# Side-chain choices in a minibinder for a lipoyl-binding domain

The target is a lipoyl-binding domain-containing protein from Bacteroidota, or possibly one domain of it: MDKNDDKKIRFSSINIDGVKYKTLLTEKFKHRTPYVETNLNIMTAFIPGTIVDVYIKEGKKVKEGDTLLILEAMKMRNVIQAPYAGSIKKLYVQKGDLVSKNQALVEME

The starting binder is an 88-residue minibinder: SSYLIRELERLKDLVREALRGKKEYQRQVLEEASEIIKDLRASMSRYVLKDALGRMWIFKSALKDLSREVAQQTDKIIAIIKELIANN

Predicted complex (target, then binder):
Amino acid sequence: MDKNDDKKIRFSSINIDGVKYKTLLTEKFKHRTPYVETNLNIMTAFIPGTIVDVYIKEGKKVKEGDTLLILEAMKMRNVIQAPYAGSIKKLYVQKGDLVSKNQALVEME
Amino acid sequence: SSYLIRELERLKDLVREALRGKKEYQRQVLEEASEIIKDLRASMSRYVLKDALGRMWIFKSALKDLSREVAQQTDKIIAIIKELIANN
């Protein structure tokens, strides 16, 4: 049945805890592509550009601050560094790749 | 917490000034900061905080040489997020 609690464009208008939780999650992912299942350790491109250098391979151990790759966007070189010590679990890009905003670059573990 | 969001808004102001001559790059960087704020306004869950932390480390790497003020503010925000994650 209809409820007064329905907000504007939210289709899950039934206001129970389970439905509300799913609505919040859906709203978050609505503004994010791609879906990032292991997103806690996935680094993404904040700006579209080109991968101009890659200094890592899957399995490489890195320290906080180690350079992983360089993303060139609008003639600015963006050095992407390891946010903590760890290993490279997955590398989603290679030198020469064009990347979109929010595209996965590297997964740490 | 509204403190983290206020510090992120302050970072946007510092970045806006520091990138005054690079308007399209400035726009893209500010848009990313705004998306982080939008996500945090919707939820301060451990998941969203960890996502924001990763995005802030990319800011740290990309913007560290932009100005001393930007670098300091970025480090401050990272520390706040780390503390929120540890206490959550």

The site centers on hydrophobic target loop residues F46, I47, M74 and M76, beside a strand that includes N78 through Q81. The binder meets it mainly with helices 2 and 3. All structures and binding effects here are predictions rather than measurements, and they may be mistaken.

Each variant makes one substitution in the incumbent, the best design so far. A substitution carries forward only if its variant becomes the incumbent.

## 1. Q28Y

Q: What happens when tyrosine replaces glutamine 28 in binder helix 2?

A: Predicted binding is greatly improved, and Q28Y becomes the incumbent. The glutamine lies against target I47 and M74; the tyrosine keeps both and also reaches P48 and K101. An aromatic ring plausibly covers this largely nonpolar patch better than an amide does. The binder also repositions, and its F59 loses touch with target F46.

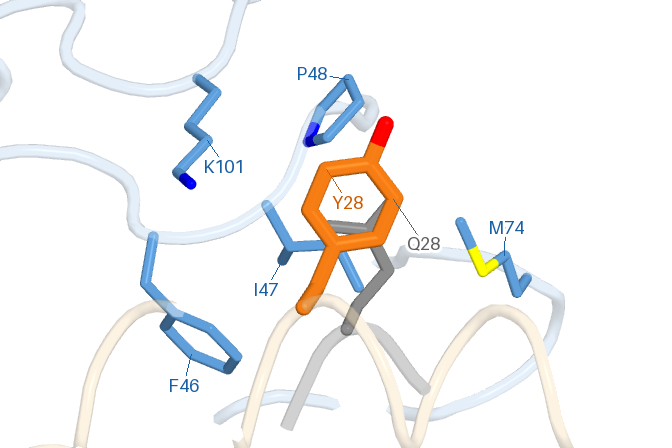
Q28Y, with the old side chain in gray, the new one in orange, and target F46, I47, P48, M74 and K101 in blue. Here and below, any dashes link polar atoms that lie close in one sampled model; only those that persist from model to model count as bonds in the text.

## 2. S61G

Q: How does S61G, which removes a side chain from helix 3, fare?

A: It far outperforms the incumbent in silico and is kept. The serine rests against target V79 and Q81, hydrogen-bonding to Q81 and the V79 backbone. Glycine bonds to Q81 through its own backbone. Losing the side chain may let the helix sit closer to the target strand.

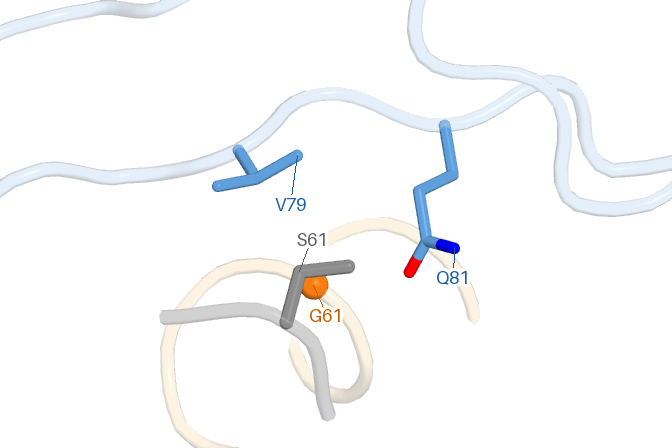
S61G beside target V79 and Q81.

## 3. K38R

Q: Does exchanging lysine for arginine at position 38 in helix 2 matter?

A: Predicted binding is essentially unchanged. The lysine touches target T26, whereas arginine finds no lasting partner. Binder E35 and D39 also let go of T26, suggesting that this patch contributes little.

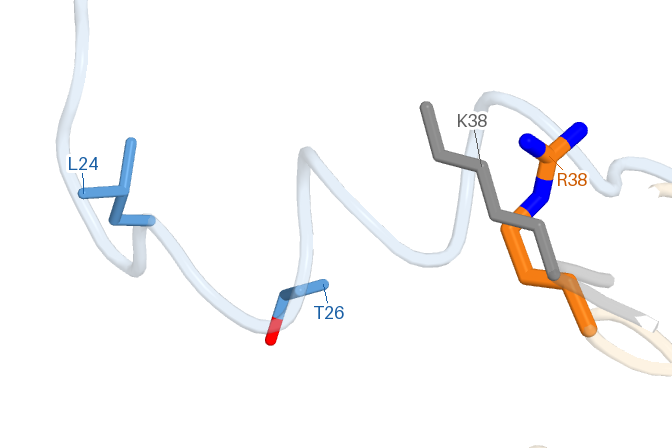
K38R with target L24 and T26.

## 4. K64M

Q: What does K64M do in the loop after helix 3?

A: The calculation has no real preference. Methionine settles against target V79, which lysine only grazes, and binder F59 regains target F46. Meanwhile, binder E35 loses target T26 and K101, and binder D39 loses its hydrogen bond to T26. These changes may cancel, or each may be minor.

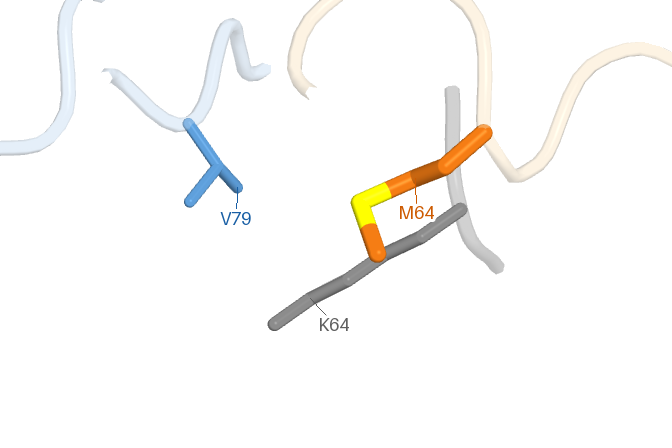
K64M next to target V79.

## 5. D39M

Q: How does methionine compare with aspartate at position 39 in helix 2?

A: The two perform about equally in silico. The aspartate contacts target L25, T26 and F29 and hydrogen-bonds to T26, and methionine keeps none of this. Salt bridges from binder E35 to target K101 and binder D51 to target K28 also disappear, so these interactions seem dispensable.

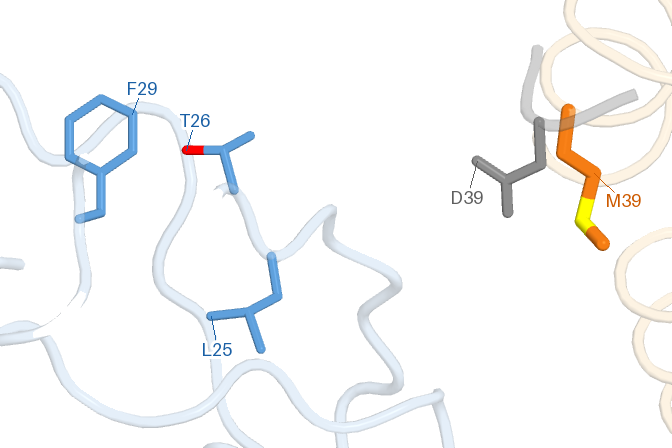
D39M with target L25, T26 and F29.

## 6. K38L

Q: What if position 38 takes a nonpolar leucine?

A: The variant is predicted to bind about as well as the incumbent. Position 38 loses target T26 and the binder moves, with its E35 leaving T26 and its D39 no longer lying against target T26 and F29. The lysine's charge appears unnecessary.

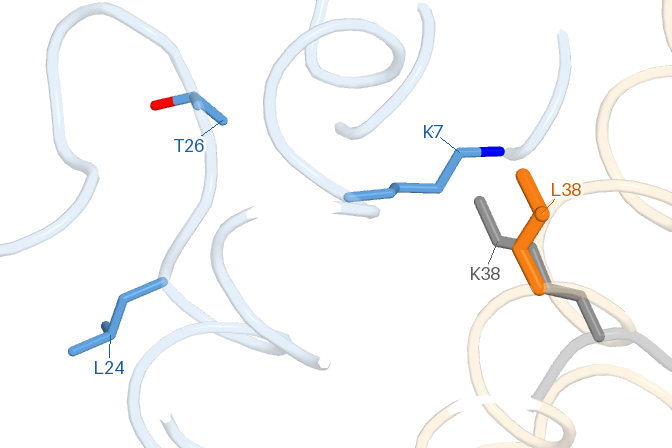
K38L with target K7, L24 and T26.

## 7. E31R

Q: What follows from reversing a charge in helix 2 with E31R?

A: Predicted binding stays about level. A salt bridge with target K101 gives way to neighboring positive charges, and binder E35 and D39 lose interactions too. The contacts do not explain this tolerance, though water may screen charges at this spot.

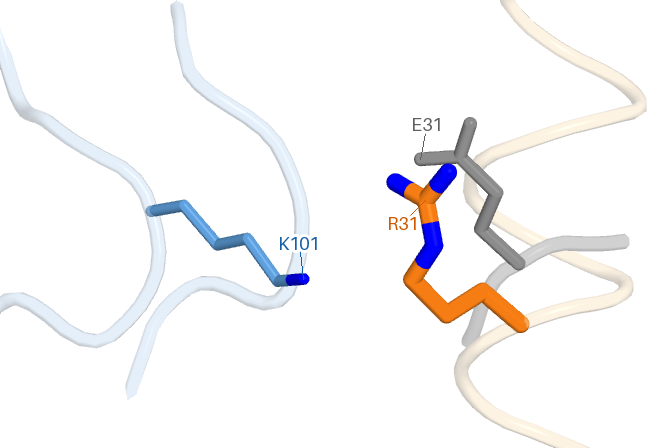
E31R beside target K101.

## 8. F59L

Q: How does the design respond to leucine in place of phenylalanine 59 in helix 3?

A: It is predicted to bind better, so F59L joins Q28Y/S61G in the incumbent. The phenylalanine has no consistent contact with the target, while leucine rests on target F46. The smaller, branched side chain probably fits against that ring more easily. Binder E35 and D39 again release target T26.

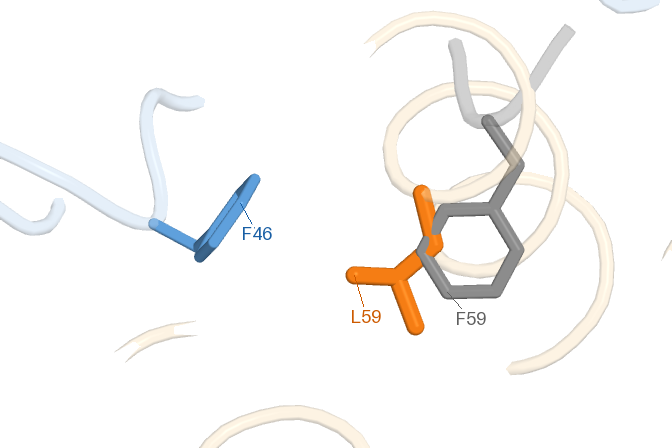
F59L with target F46.

## 9. K38R

Q: What does K38R do on the Q28Y/F59L/S61G background?

A: It is neither favored nor disfavored by the calculation. Neither lysine nor arginine now engages the target persistently, and the charge is conserved, so the interface has little to respond to.

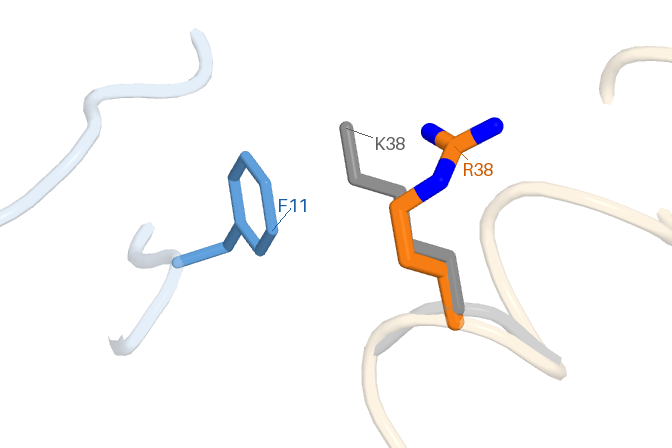
K38R with target F11.

## 10. A62W

Q: What is the effect of enlarging alanine 62 in helix 3 to tryptophan?

A: Predicted binding is sharply reduced. Alanine sits against target F46 and N78, and tryptophan extends this to I47, L71, A73 and I80. Touching more residues need not mean fitting better: the bulky indole probably crowds a space suited to a methyl group.

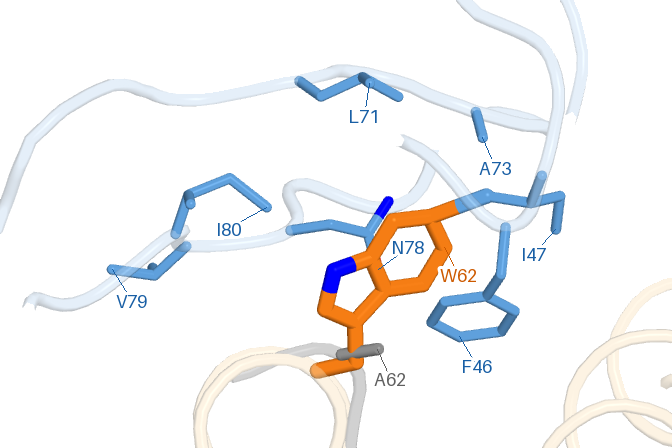
A62W among target F46, I47, L71, A73, N78, V79 and I80.

## 11. Y47F

Q: Does removing a hydroxyl from helix 3 with Y47F change the prediction?

A: The variant roughly ties with the incumbent in silico. Phenylalanine retains the tyrosine's contact with target L40, adds D6, F29 and T38, and hydrogen-bonds to D6 through its backbone. These outlying additions apparently count for little.

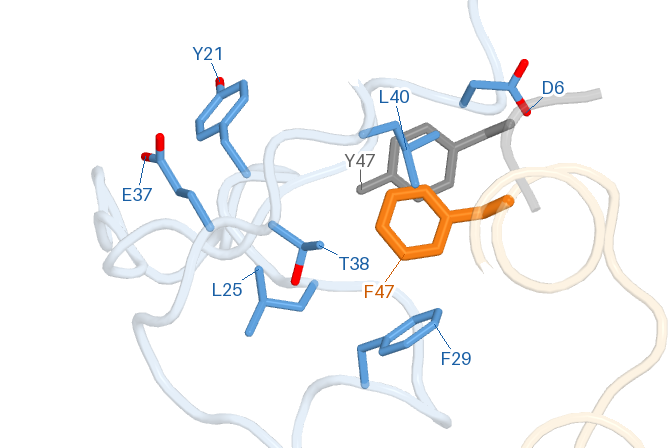
Y47F with target residues including D6, F29, T38 and L40.

## 12. I58T

Q: How does a smaller, polar threonine serve in place of isoleucine 58 in helix 3?

A: Predicted binding is about the same. Isoleucine spans target M43 and F46, while threonine keeps only F46, which binder L59 loses. New hydrogen bonds, from binder Y47 to the target V36 backbone and from the binder G61 backbone to target Q81, may compensate.

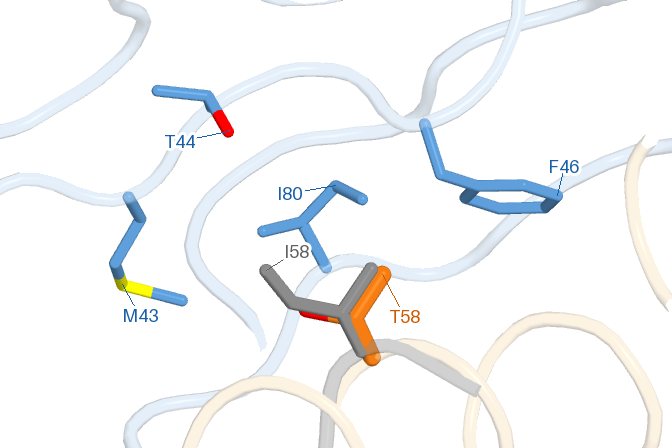
I58T with target M43, T44, F46 and I80.

## 13. Y25G

Q: What happens when glycine replaces tyrosine 25 in helix 2?

A: The variant underperforms in silico by a wide margin. The tyrosine nestles among target I47, M74, M76 and N78 and hydrogen-bonds to N78. With glycine, the binder cannot be placed reliably on the target. The ring likely acts as an anchor, and glycine may also loosen the helix.

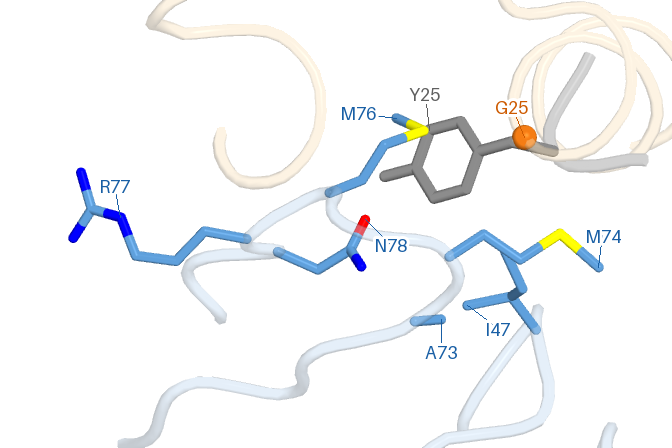
Y25G with target residues including I47, M74, M76 and N78.

## 14. Y25R

Q: How does arginine fare at the same position?

A: It is strongly disfavored by the calculation. Arginine still touches target M76 and hydrogen-bonds to N78, but loses I47 and M74. As the binder resettles, its I58 gains target I80 and its K64 leaves target V79. Together with Y25G, this suggests that a hydrogen bond cannot stand in for the ring's nonpolar surface.

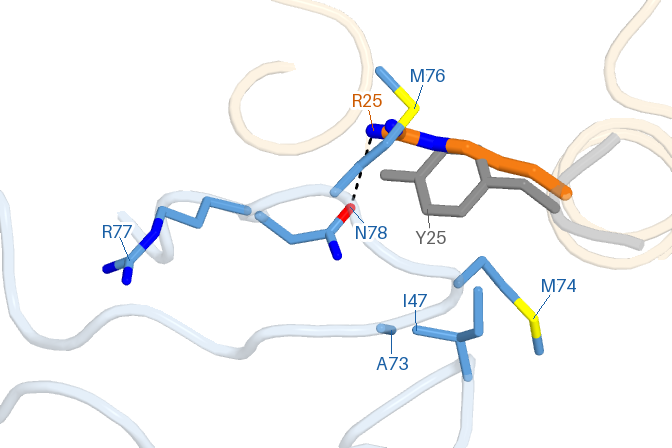
Y25R with target residues including I47, M74, M76 and N78.

## 15. R55Q

Q: What does neutralizing arginine 55 in helix 3 with glutamine do?

A: The variant is predicted to bind far worse. The arginine lies near the similarly charged target R32, whereas glutamine has no stable partner and the binder changes position. Removing an apparent repulsion ought to help, so the contacts leave this result unexplained.

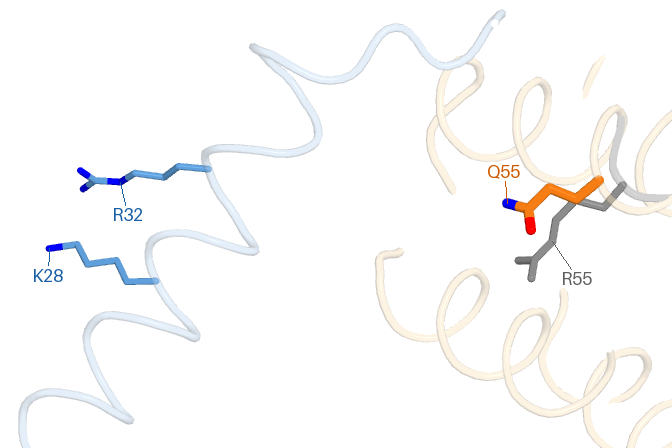
R55Q with target K28 and R32.

## 16. Y47I

Q: How does isoleucine compare with the binder's tyrosine 47?

A: Predicted binding hardly changes. The binder sits somewhat differently, and isoleucine only brushes target L40, where tyrosine makes fuller contact. Taken with Y47F, this implies that neither the hydroxyl nor the ring is essential.

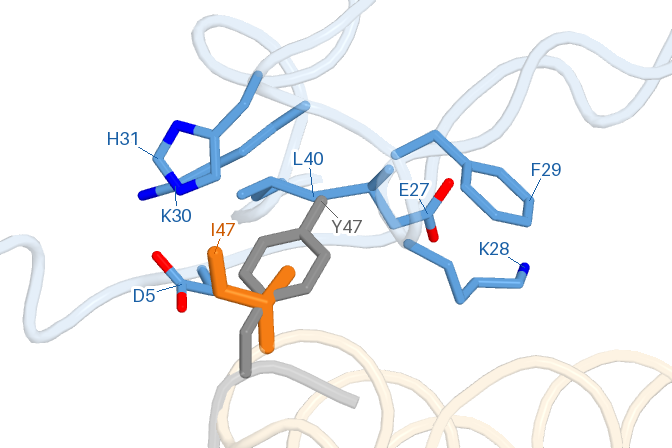
Y47I with target residues including F29, H31 and L40.

## 17. G54A

Q: What comes of adding a methyl group to helix 3 with G54A?

A: The calculation rates it about even with the incumbent. Alanine reaches target P83, where glycine makes no regular contact. There seems to be room for the methyl, but little to gain from it.

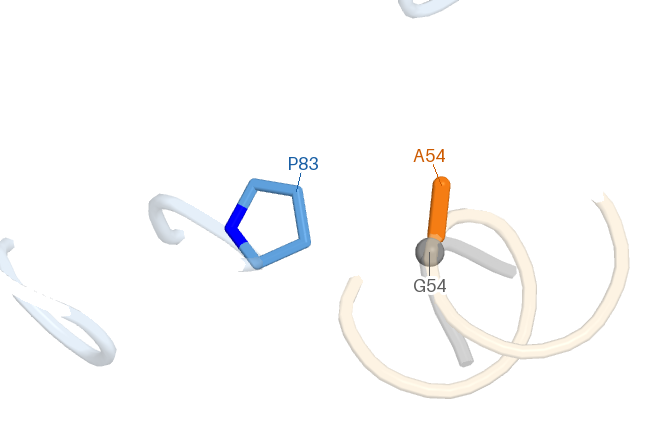
G54A beside target P83.

## 18. R55E

Q: What if binder position 55 carries a negative charge?

A: Predicted binding is greatly reduced. Glutamate might be expected to attract target R32, the arginine's neighbor, yet no dependable bound arrangement emerges. Since glutamine also fares poorly, arginine may support the binder's fold or orientation in a way the contacts do not reveal.

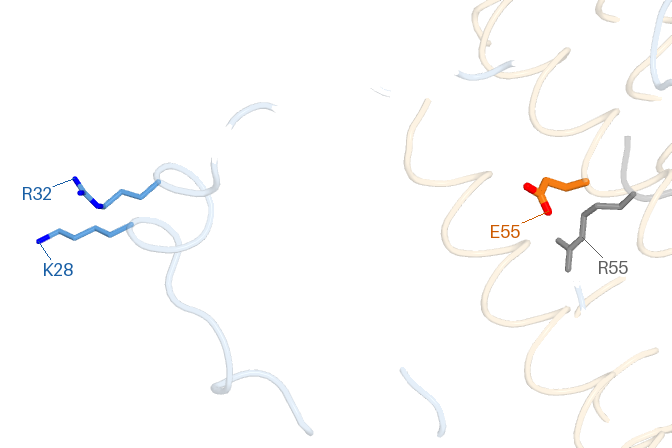
R55E with target K28 and R32.

## 19. E24Q

Q: How does E24Q, which turns an acid into an amide in helix 2, perform?

A: Predicted binding is effectively unchanged. Both side chains lie against target M74, a contact that probably depends on their similar shape more than on charge.

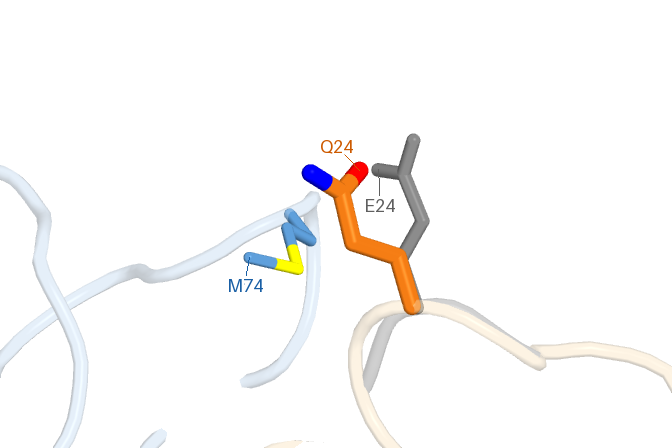
E24Q next to target M74.

## The best design

The overall best carries Q28Y/F59L/S61G and is predicted to bind far better than the start, with a confidently modelled interface.

Its sequence is: SSYLIRELERLKDLVREALRGKKEYQRYVLEEASEIIKDLRASMSRYVLKDALGRMWILKGALKDLSREVAQQTDKIIAIIKELIANN

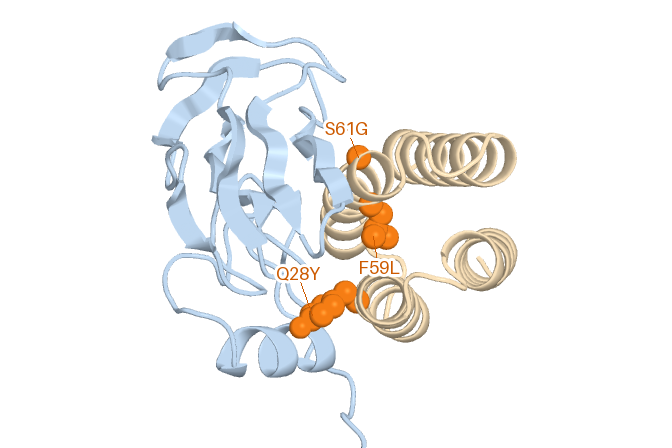
The final complex, with the target in pale blue, the binder in pale orange, and side chains that differ from the start as orange spheres.

## What this target wants from a binder

The predictions favor aromatic side chains over the target's hydrophobic loops. Binder Y25 covers target I47, M74 and M76 and hydrogen-bonds to N78, while binder Y28 covers target F46, I47, P48 and M74.

Along helix 3, they favor compact residues near target F46 and the adjacent strand. These are leucine over phenylalanine at binder position 59, alanine over tryptophan at 62, and glycine over serine at 61, whose backbone hydrogen-bonds to that of target V79 in the final design. They also favor keeping binder R55, for reasons that remain unclear.

Binder positions 24, 31, 38, 39, 47, 54, 58 and 64 tolerate the substitutions tried, without predicted benefit. The changes to avoid, according to the calculation, are removing the ring at 25, putting a bulky side chain at 62, and neutralizing or reversing the charge at 55.